Biochemist: The site on this bacterial 3-hydroxyacyl-ACP dehydratase poses a mixed chemical problem: a strand whose backbone offers hydrogen bonds lies beside a helix and loops bearing greasy side chains. A 68-residue minibinder has to suit both.

The target sequence is: MRLTNGLFIIESIQDTEGGFEAVLRTNPEHPIYKAHFPGSPITPGVCIIQAAGELLEKILNRKLYLKTVKNVKFLSVIIPEEGKKIRYSFSNIAEDENGVKTQVVVSDDSTVYAKISLIFSNERL

The starting binder is: EDYIKLNIEIGFDESSGKTIYIVEIEFVRRGKRVRVRRRVTGPPDDDRLFYYLVLSLLAPLLLLLINN

The two are predicted to dock like this:
């Protein structure tokens, strides 16, 4: 499943000293915003989390199965706007034979939108 | 500070063959705290069900944010 199926557009993914950084562009024309919410488009928190998982799969080039969403904090709403970019900064990526853990900060130059801790399994539950 | 905190644990119920989601959401806005905990079931590997679950739980939280 691709959450980037029109909701976010990947601009770049770069290695960083502590992990990876992805830059995404928002899409105010995505149909979900007609329902969430009419007259007040707000990016659903689940989409923010799903995009982190899809990015991690792309970064690691393998399929991952979400196991735990741990202490995710949504600190500000992401309002989509034409030309608006957000960053997914991945850190503390830890892999073992069973899966992958990571921390992600979703932000732009002025705002931290979410702090996310995720645990994935290499195998479907 | 104001936030929405989310915890989800995903498991599998072998007797029914269904994926089990234990979802806890904590809403904090201007000193007010609301905690919601729900158990949801669905077919294995159905990300769409997870999506609908989170949307249905976030609507009350959005009303809290808008009303202040």
């Amino acid at each position: 499943m691709r959450l980037t199926n029109g909701l976010f557009i990947i601009e770049s993914i770069q290695d960083t000293e502590g992990g990876f950084e992805a830059v995404l562009r928002t899409n105010p024309e995505h149909p979900i915003y007609k329902a969430h919410f009419p007259g007040s488009p707000i990016t659903p928190g689940v989409c923010i989390i799903q995009a982190a998982g899809e990015l991690l799969e792309k970064i690691l080039n393998r399929k991952l199965y979400l196991k735990t969403v741990k202490n995710v904090k949504f600190l500000s709403v992401i309002i989509p706007e034409e030309g608006k970019k957000i960053r997914y900064s991945f850190s503390n990526i830890a892999e073992d034979e069973n899966g992958v853990k990571t921390q992600v900060v979703v932000s732009d130059d002025s705002t931290v939108y979410a702090k996310i801790s995720l645990i994935f399994s290499n195998e479907r539950l | 500070e104001d936030y929405i905190k989310l915890n989800i644990e995903i498991g599998f119920d072998e007797s029914s063959g269904k994926t089990i989601y234990i979802v806890e959401i904590e809403f904090v806005r201007r000193g007010k705290r609301v905690r919601v905990r729900r158990r949801v079931t669905g077919p294995p590997d159905d990300d769409r069900l997870f999506y609908y679950l989170v949307l249905s739980l976030l609507a009350p939280l959005l009303l809290l944010l808008i009303n202040n």

Structural biologist: Every structure and binding effect discussed here is computed, with nothing measured. In the starting model, the binder's first strand pairs with the target strand, with binder I4, L6, I8 and I10 making backbone hydrogen bonds along target K67 to F74. The binder's helix covers target H36, F37, I42, V46 and C47.

Biochemist: What happens with L6->H + F12->R, both in the binder's first strand?

Structural biologist: Predicted binding is weaker, so the starting design stays. Binder L6 lies against target V69 and F74, and binder F12 against target L125. Both mutations put polar groups at greasy contacts, but the mutant cannot be placed reliably, so its new contacts are unknown.

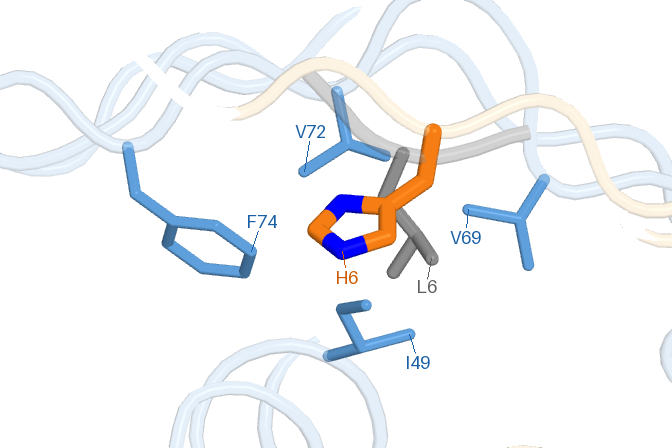
Binder L6->H, with the old side chain in gray, the new one in orange, and target I49, V69, V72 and F74 in blue. Only one of the repeated predictions is pictured each time, with dashes for its possible hydrogen bonds; the discussion ignores those that don't recur across predictions.

Biochemist: And L6->H alone?

Structural biologist: It is predicted to be strongly deleterious and is dropped. Again there is no trustworthy pose. The leucine packs between hydrophobic neighbours while its backbone bonds to target N71 and V72. A flat, polar imidazole probably fits that space poorly and is costly to strip of water.

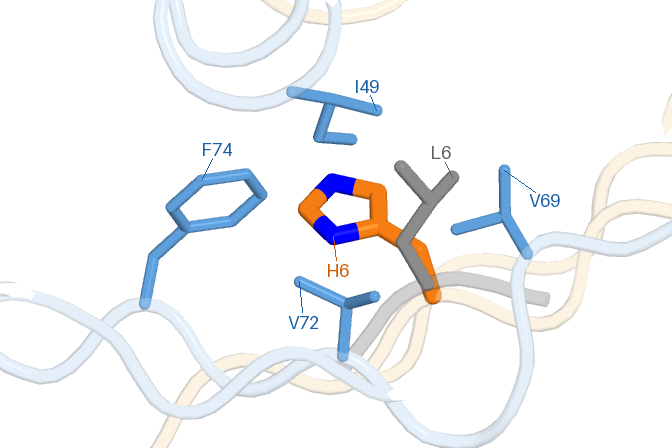
Binder L6->H laid onto the earlier design's pose, beside target I49, V69, V72 and F74.

Biochemist: How does L62->I, in the binder's helix, compare?

Structural biologist: The mutation is predicted to be neutral and is not kept. Leucine touches target F37 and I42, whereas isoleucine finds no lasting partner. Binder L63 picks up target F37, which may compensate, although binder F50 also loses target V46.

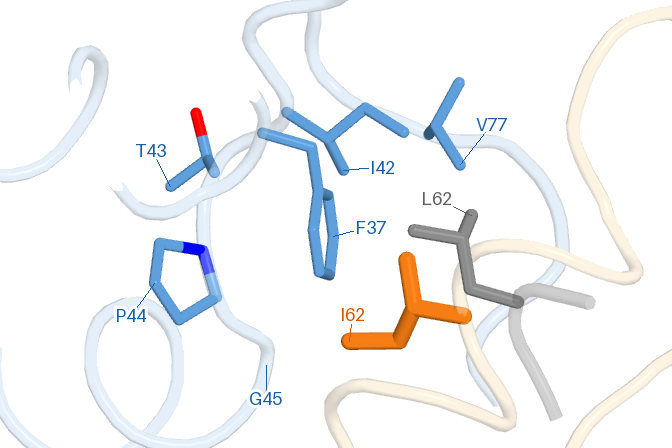
Binder L62->I with target F37, I42, T43, P44, G45 and V77.

Biochemist: What about T19->Y, in the binder's second strand?

Structural biologist: That is predicted to be beneficial, and the mutant becomes the best design so far. Threonine has no steady contact, but tyrosine rests against target L125 and hydrogen-bonds to its backbone. The longer side chain seems to bridge a gap, offering both a ring and a hydroxyl. Binder N7 also gains a hydrogen bond to target N71.

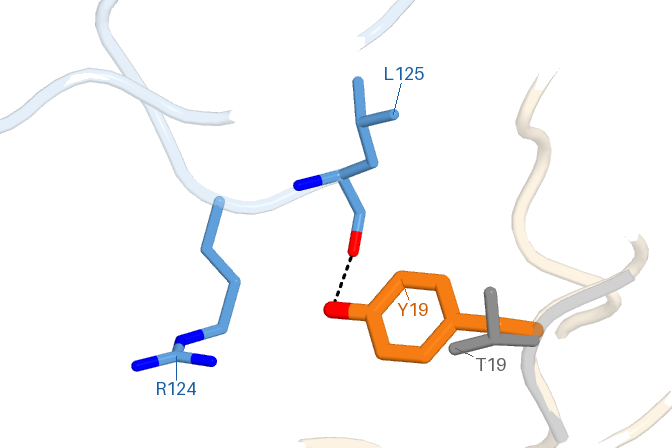
Binder T19->Y near target R124 and L125.

Biochemist: With Y19 in place, what does I8->T + L57->F do?

Structural biologist: The pair is predicted to destabilize the complex greatly and is discarded. Binder I8 meets target V69 through both packing and backbone hydrogen bonding, while helix residue L57 only grazes target V46. Threonine may be too polar, or phenylalanine too bulky, but without a dependable pose or separate mutants the blame cannot be assigned.

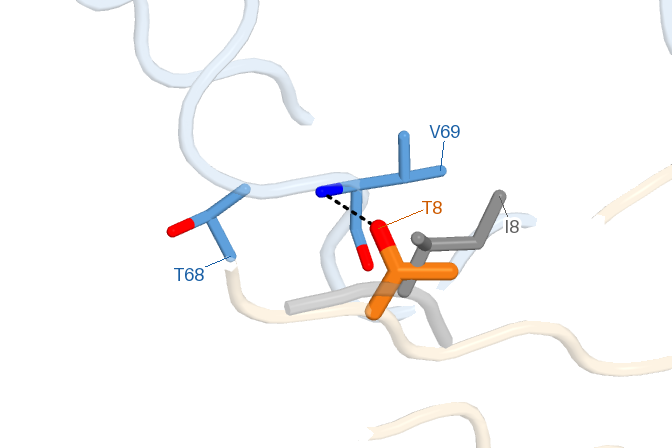
Binder I8->T beside target T68 and V69.

Biochemist: And I4->F + K5->E, near the start of the binder?

Structural biologist: This mutant is disfavored by the calculation and left behind. Binder position 4 still packs and pairs with target F74, and position 5 still lies along target N71 and K73. However, the binder shifts, its N7 loses a hydrogen bond to target N71, and its F50 leaves target Q50. The cost may therefore arise away from the mutated residues.

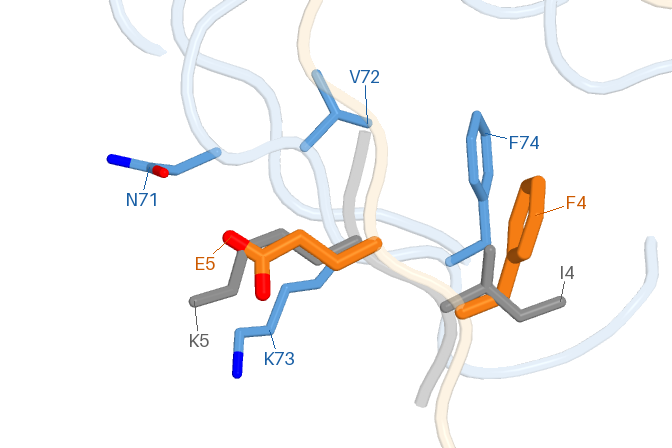
Binder I4->F + K5->E with target N71, V72, K73 and F74.

Biochemist: What does I8->V do to the binder's first strand?

Structural biologist: It is predicted to be harmless, though with no gain I8 stays for now. Valine preserves the backbone pairing and packing with target V69, plausibly because it too is hydrophobic and beta-branched. In the helix, binder Y51 gains contact with target V46 as binder F50 loses target Q50.

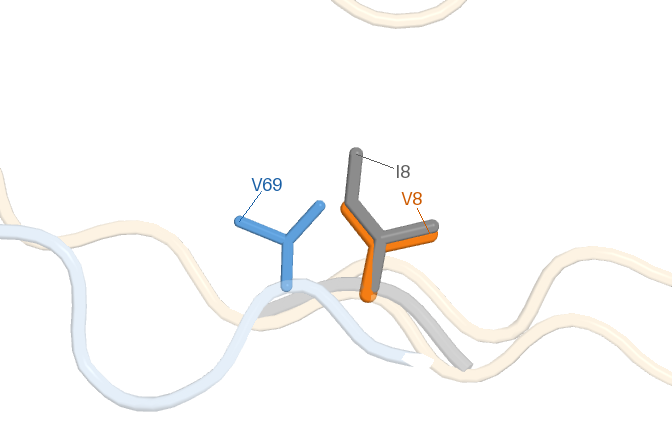
Binder I8->V next to target V69.

Biochemist: Further along that strand, how does I10->L + F12->Y fare?

Structural biologist: Predicted binding is weaker, and neither mutation is retained. Binder L10 keeps target K67 and L125 but loses L66, while binder Y12 still touches target L125. The pose moves, bringing binder L63 and I66 onto target F37 and V77, respectively, and breaking a hydrogen bond from binder N7 to target N71. Altered branching or the added hydroxyl could be disturbing the fit.

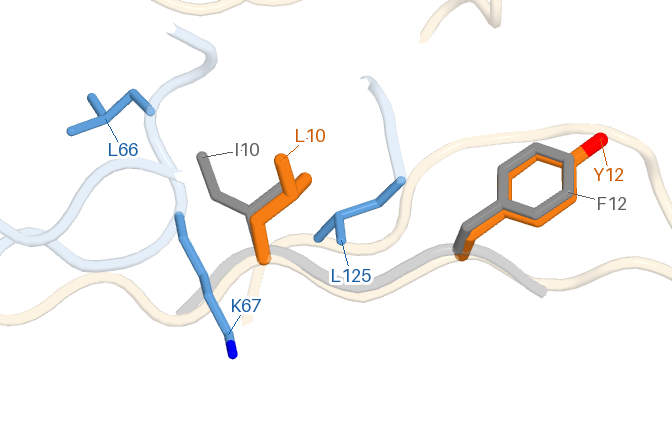
Binder I10->L + F12->Y with target L66, K67 and L125.

Biochemist: What about L6->Y + Y19->F, in the binder's first and second strands?

Structural biologist: Together they are predicted to be very harmful, so L6 and Y19 remain. No reliable pose emerges. Phenylalanine lacks the hydroxyl that presumably bonds to the backbone of target L125, and tyrosine may crowd target V69 and F74. That would echo the histidine result at binder position 6, though this pair does not isolate the cause.

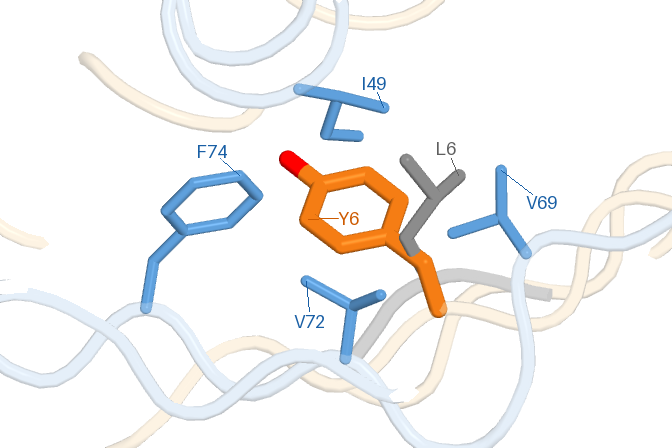
Binder L6->Y among target I49, V69, V72 and F74.

Biochemist: In the binder's helix, what comes of R48->Y + L63->R?

Structural biologist: The calculation favors this mutant, making it the best design so far. Neither position holds a steady target contact before or after, and binder F50 loses its contact with target Q50. The contacts do not explain the gain.

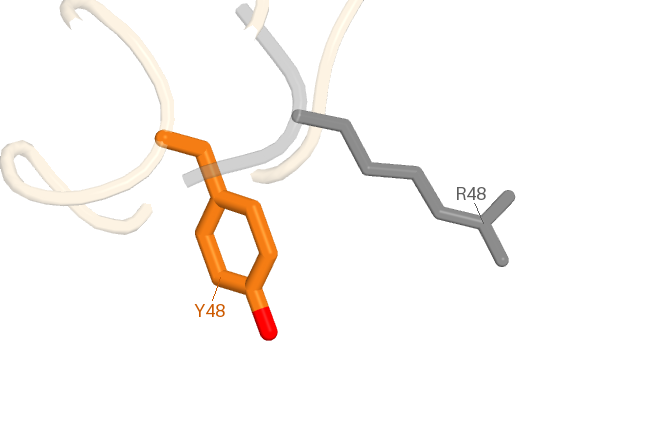
Binder R48->Y, with the old binder laid onto the new pose and no target residue close enough to draw.

Biochemist: From there, what is the effect of I8->V + I66->A?

Structural biologist: Predicted binding is much stronger, and both mutations are carried forward. Binder V8 keeps its hold on target V69, while A66, in the helix, settles against target V77 where isoleucine had no stable contact. The pose shifts, so binder F50 reaches target V69 and binder Y51 reaches target C47 and Q50. Smaller side chains may let the helix seat more closely. Valine alone is neutral in the earlier background, which points toward alanine or the combination without settling the matter.

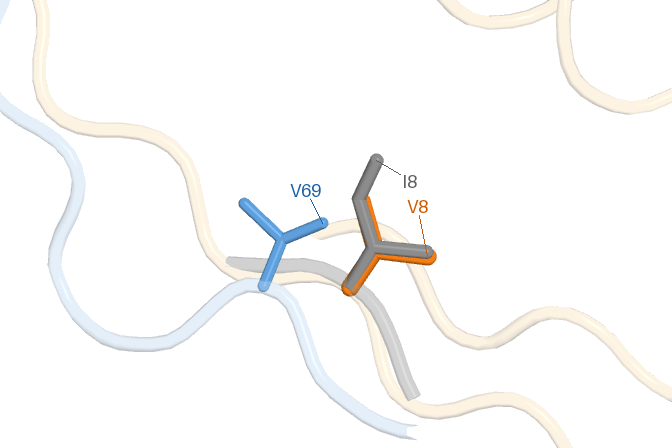
Binder I8->V beside target V69.

Biochemist: How about Y3->W + L65->M, in the binder's first strand and helix?

Structural biologist: They are predicted to be strongly deleterious and are rejected. Binder Y3 rests on target K73, whereas tryptophan merely brushes target F74 and L75. Binder L65 covers target S76 and V77, but the more flexible methionine holds neither. Binder N7 also loses packing and a hydrogen bond with target N71, and binder F50 leaves target L66. A new salt bridge between binder D46 and target R124 apparently cannot make up for this.

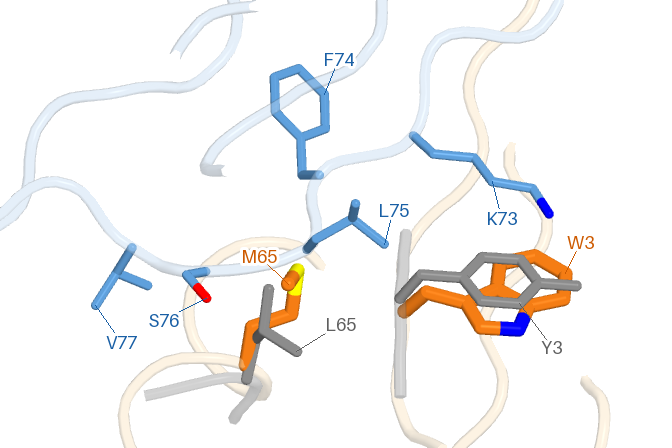
Binder Y3->W + L65->M with target K73, F74, L75, S76 and V77.

Biochemist: And K5->R + V8->F, both on the binder's pairing strand?

Structural biologist: This mutant is predicted to destabilize the complex severely, so K5 and V8 stay. Arginine gains a hydrogen bond to target N71 but gives up target K73. Phenylalanine still pairs and packs with target V69, and binder P44 gains target L125. Yet binder N7 loses packing and a hydrogen bond with target N71, and binder E9 loses its bond to target T68. The larger side chains may be unsettling their neighbours.

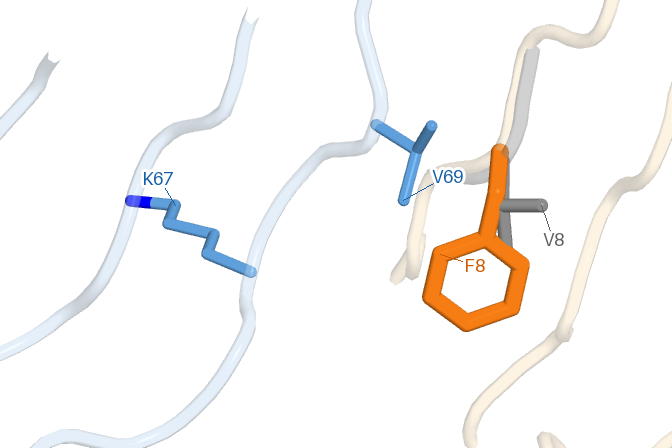
Binder V8->F near target K67 and V69.

Biochemist: What happens with D47->P + L62->E, in a binder loop and the helix?

Structural biologist: The pair is predicted to be helpful and gives the best design so far. By now binder L62 lies against target P44 and V77. Glutamate keeps the P44 contact and adds hydrogen bonds to target H36 and the backbone of G45, suggesting that its carboxylate satisfies polar groups that leucine cannot. Binder Y51 loses target Q50. Binder position 47 has no persistent contact either way, but proline might stiffen the loop before the helix, so the credit cannot be divided.

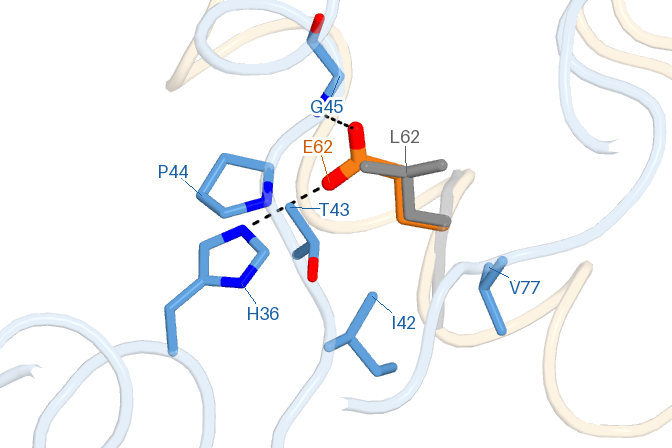
Binder L62->E with target H36, I42, T43, P44, G45 and V77.

Biochemist: What does N68->Q do at the binder's C terminus?

Structural biologist: Predicted binding is essentially unchanged, and N68 stays. Neither amide makes a lasting contact with the target, so an extra methylene probably has little to act on.

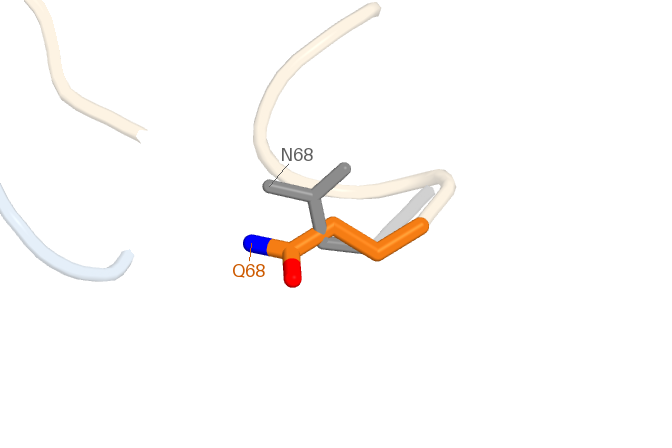
Binder N68->Q, with no target residue near enough to draw.

Biochemist: And P44->G + L61->F, in the binder's loop and helix?

Structural biologist: They are predicted to be neutral and are not adopted. Binder P44 only skims target R124, and glycine has no steady contact. Binder position 61 does not engage the target as leucine or phenylalanine.

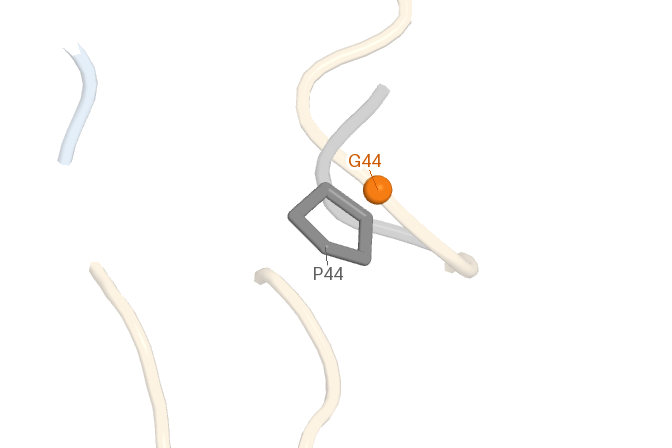
Binder P44->G, with no target residue within drawing distance.

Biochemist: Which design is best overall?

Structural biologist: It carries I8->V + T19->Y + D47->P + R48->Y + L62->E + L63->R + I66->A. Its predicted binding is far stronger than that of the starting design, and its interface is modelled with confidence.

Its sequence is: EDYIKLNVEIGFDESSGKYIYIVEIEFVRRGKRVRVRRRVTGPPDDPYLFYYLVLSLLAPLERLLANN

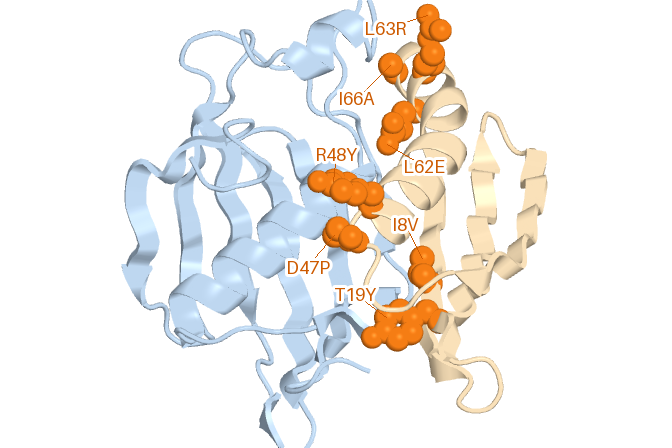
The final complex, with the target in pale blue, the binder in pale orange, and side chains that differ from the start as orange spheres.

Biochemist: So what does this target want from a binder?

Structural biologist: The predictions favor a strand paired with target K67 to F74, carrying aliphatic side chains: binder I4, L6, I10, and valine or isoleucine at 8. Between them, binder N7 and E9 supply hydrogen bonds to target N71 and T68. Binder F12 and Y19 cover target L125, with the tyrosine also bonding to its backbone.

On the helix, the calculation favors hydrophobic binder F50, Y51, V54 and L55 around target V46, and L65 with a small A66 against target V77. It also favors glutamate at binder position 62, facing target H36 and G45, although the support for both E62 and A66 comes from paired mutations.

The clearest thing to avoid is histidine at binder position 6. Less certainly, because they come in pairs, the predictions disfavor aromatic rings at binder positions 4, 6 and 8, threonine at 8, and replacing Y3 with L65 or I10 with F12 at the same time, even by similar residues.